# Design review: a two-helix minibinder against a methionine sulfoxide reductase

The target is peptide-methionine (R)-S-oxide reductase from Plakobranchidae, possibly a single domain of it.

Target sequence: MGDMHSQEVNGLADTTQEARPGKITKTDAEWKQTLTPEQYSVCRRQGTERAFTGVLLDNKKKGVYICAACHTELFSSSAKFDSGSGWPSFYDVLKDKDVSKLPAVDIRQDISHGMRRTEVLCGKCGSHLGHVFNDGPNPTGLRYCINSVSLGFKEGGSSGGSTSGN

Starting binder, the first reference: QNELERRSRRAMEDIFDPFLNQLDRADGDDLEEEKRRLVEEFKEDMRRLEEYIERKRRELEAQQ

Co-folded model of the target and the binder:
Amino acid sequence: MGDMHSQEVNGLADTTQEARPGKITKTDAEWKQTLTPEQYSVCRRQGTERAFTGVLLDNKKKGVYICAACHTELFSSSAKFDSGSGWPSFYDVLKDKDVSKLPAVDIRQDISHGMRRTEVLCGKCGSHLGHVFNDGPNPTGLRYCINSVSLGFKEGGSSGGSTSGN
Amino acid sequence: QNELERRSRRAMEDIFDPFLNQLDRADGDDLEEEKRRLVEEFKEDMRRLEEYIERKRRELEAQQ
């Protein structure tokens, strides 16, 4: 797509406040009980997974990547690519199942550690997933750089391949 | 070879820049221990990157 209007003109600094049905709210204690310490640290406390350690980094199976915390479907294996960055990378995101015009993730500005990056969060539960950059491949030019520990994987041919035919 | 260079450059930016910023902003009750921890994490990230690069180099040569 030569017109990047909707992606470059993302004048919304924070999409996490947009209404969507099915948002998941749990207390911090409830999240701690259901997540491993590493999952909790990354998903709920914005910790960083160490580069090249994720179990899904080299996963080549067909299927759907889901939020580790709430199991919302987030990325298709058909959008995964080897970026060499040390984290799972996707050039596109699935749509929200309840509001098909919305992506399954939210974004917001992240100025932590003195850097300006765009944080990616699960649209249903707000878990931290990673960041998105503009150095990705066609067709989107985007690279969603996602912590493997914030994802689960559902293997299967039912994922529906990407329709990025140009 | 150019693809491997692009991947290496991308990984360097994604590993090194956050490390430098974290190191510059480190504070707390035990600043020196926190800095040592950050350095060790960075060293391990770079070791794993070097292993990735070498594995990909061998894969490319095996495909000749």

All structures, contacts and binding effects described here were computed, not measured, and would need confirming at the bench.

## Helix 2 opposite R50 and F52

Against the reference, E41N was predicted to win on binding. E41, on helix 2, had rested on the target's R50 and formed a salt bridge with it; N41 kept the touch but not the salt bridge. The contacts do not explain a gain from losing that attraction, though the binder's D45 still offered R50 an acidic partner. N41 was carried into the reference.

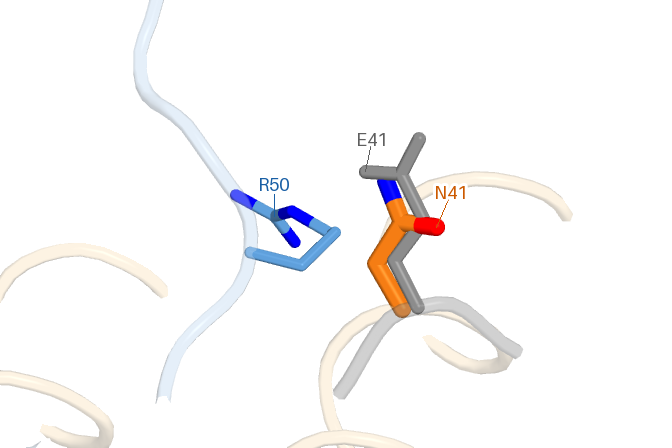
E41N beside the target's R50, with the old side chain in gray, the new one in orange and the target in blue. Throughout, dashed lines are the polar contacts of just the one model drawn; the text follows the consensus of the predictions, so the two can differ.

Following Y52F, also on helix 2, the binder was predicted to bind as tightly as the reference. Y52 had lain against the target's F52 and G84 and hydrogen-bonded to D82. The new phenylalanine held the first two contacts and lost the third, while binder K56 lost its salt bridge with D82 and R7 its contact with S83. The preserved aromatic contact probably mattered more than the hydroxyl. The reference stayed as it was.

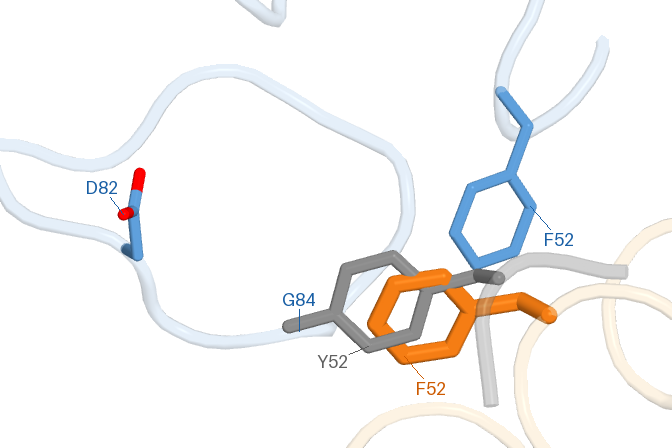
Y52F beside the target's F52, D82 and G84.

The model estimated that Q22N on helix 1 and R48Y on helix 2, made together, diminished binding greatly. Q22 had touched the target's H113, and R48 had lain along F52 and T53. The variant could not be placed reliably on the target, so there were no new contacts to compare. Tyrosine is bulkier and lacks arginine's charge, which may have suited this spot poorly, but the pair was not separated. Neither substitution was kept.

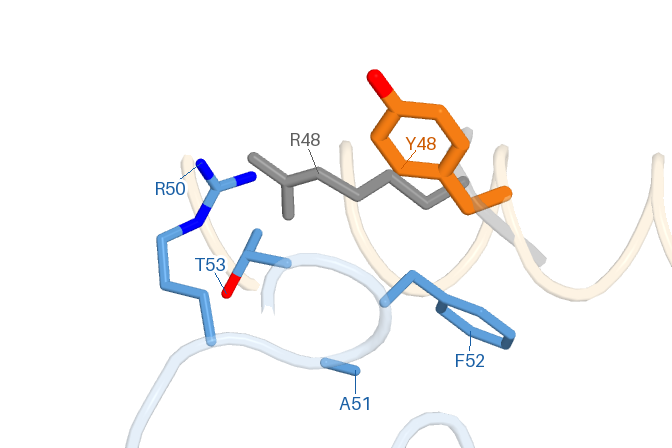
R48Y beside the target's R50, A51, F52 and T53.

## Helix 1 from D135 to M115

With R10Y acquired on helix 1, the complex was predicted to be more stable. R10 had touched the target's S83 and hydrogen-bonded to the backbone of D135, but sat near R143, another positive charge. Y10 kept the hydrogen bond and spread over S83, S85, D135 and R143. Relief of the repulsion, together with the broader aromatic surface, likely helped. Y10 joined the reference.

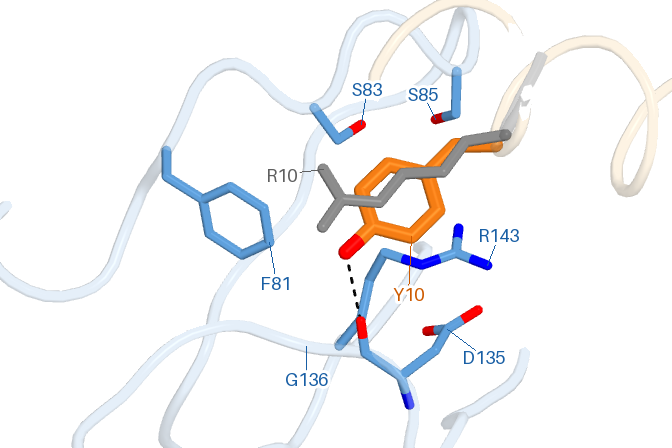
R10Y beside the target's F81, S83, S85, D135, G136 and R143.

All told, the N21M variant was predicted to bind the target no differently. N21, further along helix 1, had touched the target's H113 and M115; M21 touched G114 and M115 instead. The larger, greasier side chain seems to have exchanged one modest set of contacts for another. N21 remained in the reference.

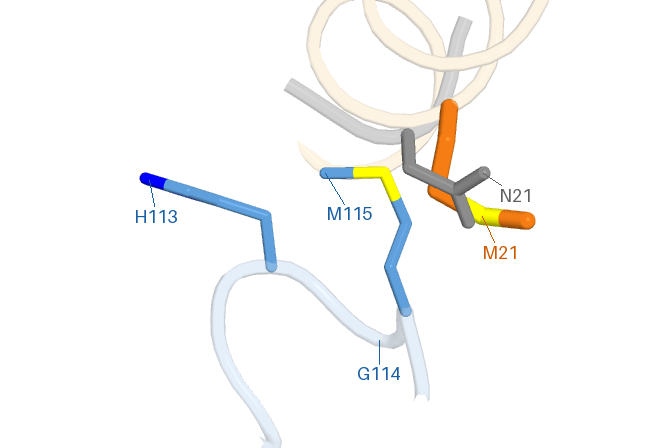
N21M beside the target's H113, G114 and M115, with the old binder laid onto the new pose.

The next variant combined D14T on helix 1 with D45H and R48H on helix 2. From what the model said, the trio likely diminished binding severely. D14 had contacted the target's S85 and W87 and formed a salt bridge with R143. D45 had paired with R50 and rested on A51, while R48 had hydrogen-bonded to the backbone of A51 and covered F52 and T53. No reliable placement remained. Removing the acid at 45 from beside R50 is one plausible cost, but the three changes cannot be told apart. All were dropped.

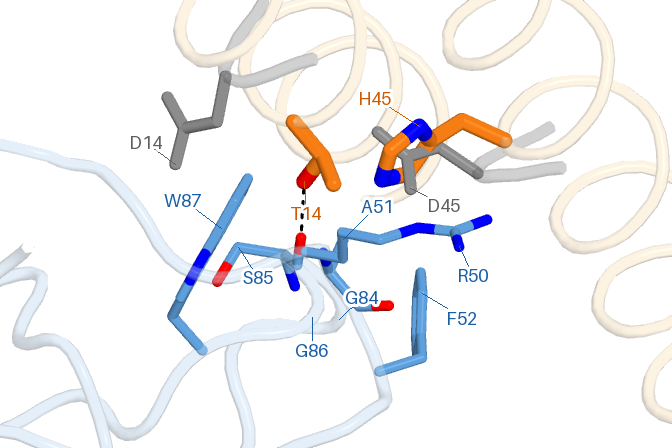
D14T and D45H beside the target's R50, A51, F52, G84, S85, G86 and W87.

Against the reference, E13R on helix 1 was predicted to win on binding. E13 had sat near the target's D135, negative facing negative. R13 formed a salt bridge with D135 and also reached F133, although it came close to the positive R143. Turning a repulsion into an attraction is the likely reason. R13 was carried forward.

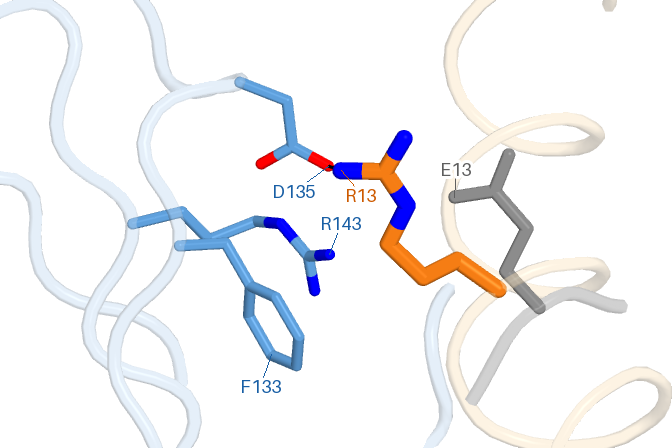
E13R beside the target's F133, D135 and R143.

Following R7Q, P18N and N21S, all on helix 1, the binder was predicted to bind more tightly than the reference. R7's salt bridge with the target's D82 gave way to a hydrogen bond from Q7 to that residue's backbone, with S83 and G84 still touched. P18 had rested on M115; N18 touched T48 and hydrogen-bonded to R117. N21 had also met M115, whereas S21 hydrogen-bonded to S112. The binder shifted on the target as well: A11 gained S85 and D17 gained M115 and R117, while D14 lost S85 and both Q22 and R25 lost H113. The new polar contacts may have helped, but no single change can claim the gain. All three entered the reference.

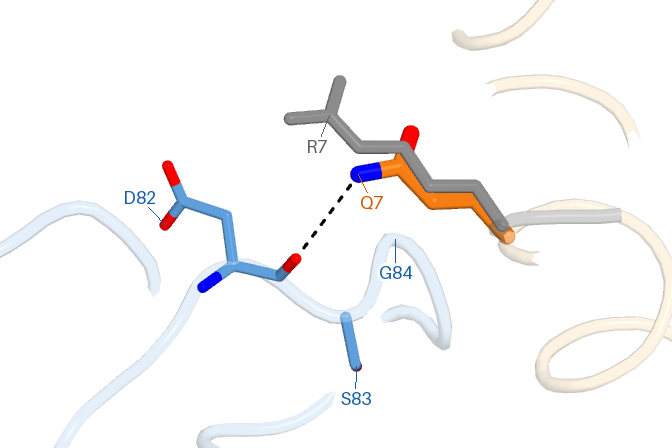
R7Q beside the target's D82, S83 and G84.

## Around R117, R50 and F52

The model estimated that D17G on helix 1 and Y52N on helix 2, made together, improved binding. D17 had touched the target's M115 and R117; G17 instead made a hydrogen bond to R117 through its own backbone. N52 kept Y52's contact with F52 but not the one with G84. Elsewhere, D14 gained F133 and C145, and K56 regained its salt bridge with D82. Glycine's lack of a side chain may have allowed the closer backbone contact, though the two effects were not separated. Both were carried forward.

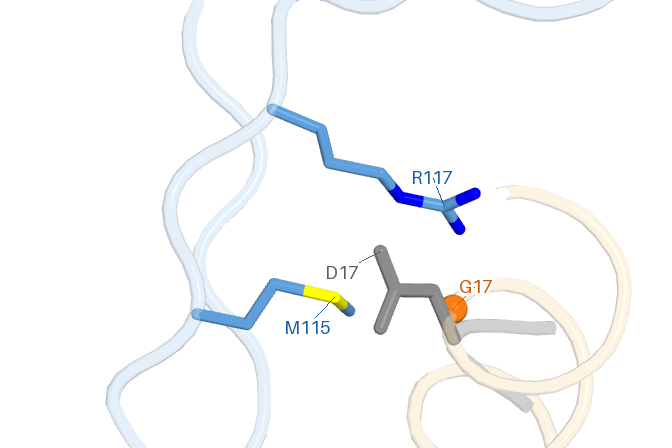
D17G beside the target's M115 and R117.

With Q22E acquired on helix 1, the complex was predicted to be as stable as before. Q22 had hydrogen-bonded to the backbone of the target's Q46 and touched G47. E22 touched T48 and formed a salt bridge with R50. The new charge attraction probably offset the lost contacts. Q22 stayed.

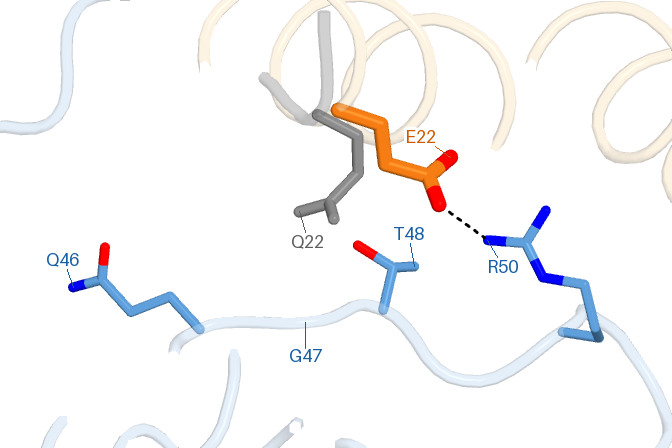
Q22E beside the target's Q46, G47, T48 and R50.

All told, the variant with L49H and I53V, both on helix 2, was predicted to bind the target no differently. L49 had rested on the target's F52, and H49 did the same. Position 53 had no lasting contact with the target before or after. Histidine's ring was presumably an adequate cover for F52. The reference was unchanged.

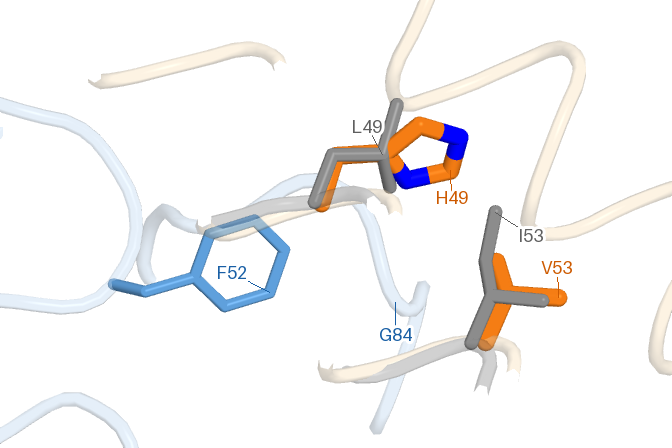
L49H and I53V beside the target's F52 and G84.

The next variant joined D14H and S21P on helix 1 with L49E on helix 2. From what the model said, the combination likely diminished binding severely. D14 had touched the target's W87, F133 and C145 and paired with R143; S21 had made only slight contact with D110, S112 and R117; L49 had covered F52. Again the variant had no dependable placement. Proline tends to disrupt helices, so S21P is a suspect, but nothing isolates it from the other two. None was kept.

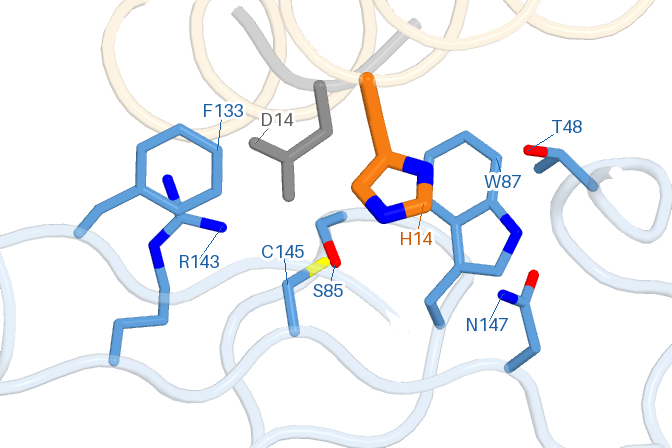
D14H beside the target's T48, S85, W87, F133, R143, C145 and N147.

## R50, D135 and D82 revisited

Against the reference, E44G on helix 2 was predicted to tie on binding. E44 had lain against the target's R50, and G44 made no lasting contact. Meanwhile, R48 gained a hydrogen bond to the backbone of A51. E44 was probably a minor contributor, since D45 also served R50. E44 stayed in the reference.

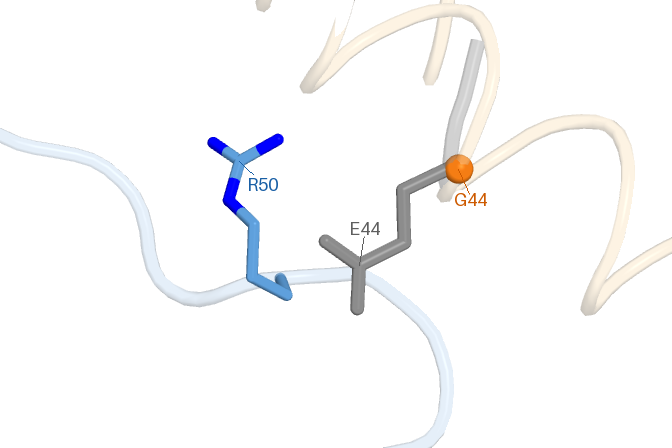
E44G beside the target's R50.

Following R13Q on helix 1 and L49K on helix 2, the binder was predicted to bind as tightly as the reference. Q13 gave up R13's salt bridge with the target's D135 and its contact with F133, leaving only a slight touch on D135. K49 still rested on F52. D14 gained S85, N18 gained W87 and N41 gained a hydrogen bond to R50, while R48 lost T53. At position 13, avoiding a negative charge may matter more than supplying a positive one, though L49K clouds the comparison. Neither change was adopted.

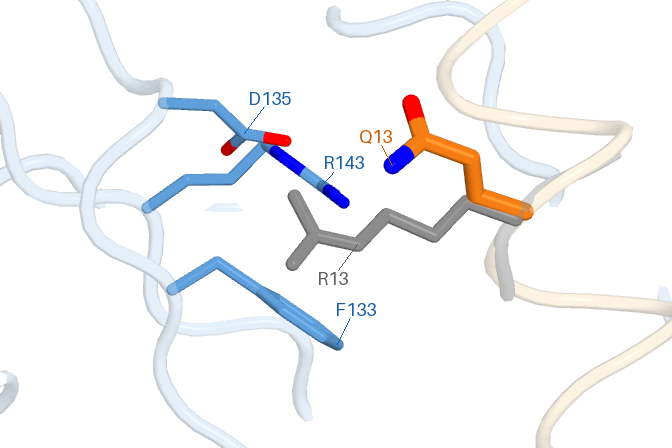
R13Q beside the target's F133, D135 and R143.

The model estimated that Q7G on helix 1 and K56R on helix 2, made together, did not change binding. Q7 had hydrogen-bonded to the backbone of the target's D82 and touched S83 and G84; G7 only grazed S83, G84 and S85. K56's salt bridge with D82 vanished, and R56 found no lasting partner. Y10 gained S85, and S21 gained hydrogen bonds to S112 and R117, but L20 and R25 lost theirs to H113 and the backbone of R45. Gains elsewhere may have covered the losses near D82. The reference stood.

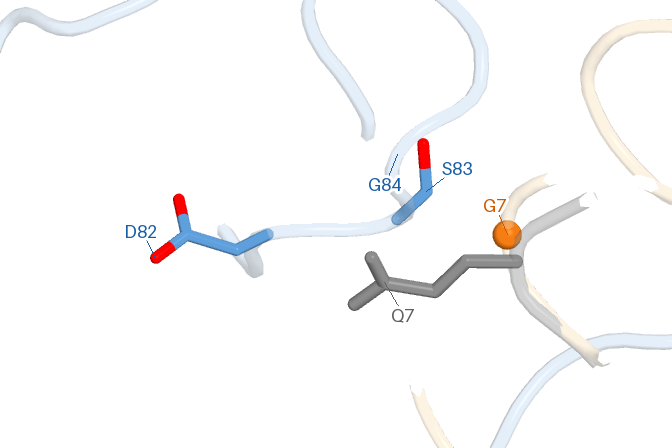
Q7G beside the target's D82, S83 and G84.

With D14S acquired on helix 1, the complex was predicted to be as stable as before. S14 kept contact with the target's W87 and replaced D14's salt bridge to R143 with a hydrogen bond, losing F133 and C145. R13 also lost F133 and moved away from R143. Serine's polarity probably preserved enough of the interaction with R143. D14 remained.

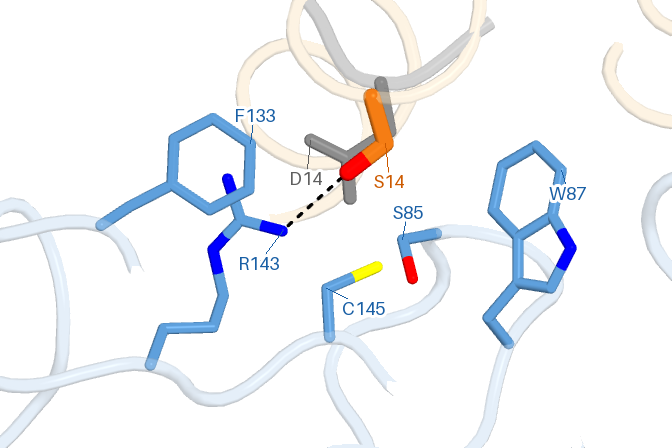
D14S beside the target's S85, W87, F133, R143 and C145.

## The end of helix 1, near Q46 and S112

All told, the variant carrying G17L, D24T and R25Q, all on helix 1, was predicted to bind the target more weakly. L17 touched M115 and R117 but lost G17's backbone hydrogen bond to R117. T24 kept H113 and lost S112. R25 had hydrogen-bonded to Q46 and to the backbone of R45; Q25 held neither. D14 also lost C145, and Q22 its hydrogen bond to the backbone of Q46. Glutamine's shorter, uncharged side chain may have been a poor substitute at 25, but the blame cannot be divided. All three were dropped.

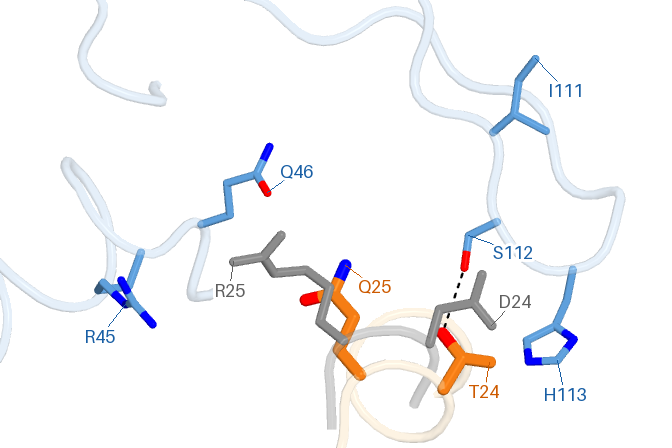
D24T and R25Q beside the target's R45, Q46, I111, S112 and H113.

From what the model said, S21D and D24A, both on helix 1, likely had no effect on binding as a pair. D21 hydrogen-bonded to the target's S112 but sat near D110, another negative charge. A24 still touched S112 and H113. R25 gained a salt bridge with D110 and lost its hydrogen bond to the backbone of R45, while L20 lost its backbone hydrogen bond to H113. The repulsion at D110 may have cancelled D21's new bond. Neither was carried forward.

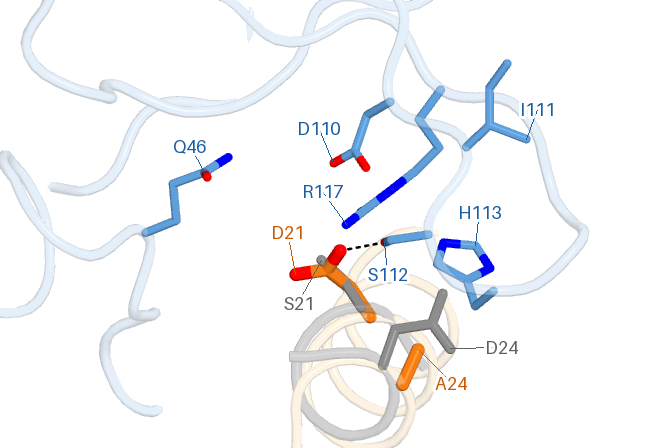
S21D and D24A beside the target's Q46, D110, I111, S112, H113 and R117.

## The final reference and what the target wants

The best design was the variant that introduced D17G and Y52N. It also carried E41N, R10Y, E13R, R7Q, P18N and N21S, and was predicted to bind far better than the start.

Final binder: QNELERQSRYAMRDIFGNFLSQLDRADGDDLEEEKRRLVENFKEDMRRLEENIERKRRELEAQQ

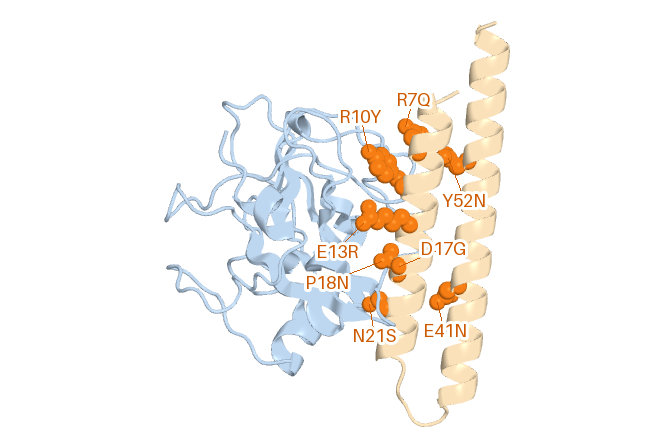
The whole final complex, with the target in pale blue, the binder in pale orange and the side chains that differ from the start as orange spheres.

The predictions favor a helix 1 whose side chains match the target's charges. Near D135 and R143, they favor tyrosine at 10 and no acid at 13, where arginine helped and glutamine was tolerated in a pair. Position 14 suits a small polar or acidic residue: serine tied with aspartate, while threonine and histidine appeared only in failed combinations. Near R117, glycine at 17 and asparagine at 18 came in with winning groups, and leucine at 17 with a losing one. R25 is worth keeping for its reach to R45 and Q46, though its loss was never tested alone.

On helix 2, the predictions favor keeping D45 beside R50 and R48 along A51, F52 and T53; changes at both fell only within failed groups. Asparagine suited 41, and E44 looked dispensable. F52 needs cover from position 49, but leucine, histidine and lysine all seemed able to give it. The contacts with D82 from positions 7 and 56 looked adjustable.

What to avoid is an acid facing D135, and, more tentatively, proline at 21 and glutamate at 49, which were tested only together. Several changes made at once often left the cause unclear, so the grouped substitutions deserve testing one by one.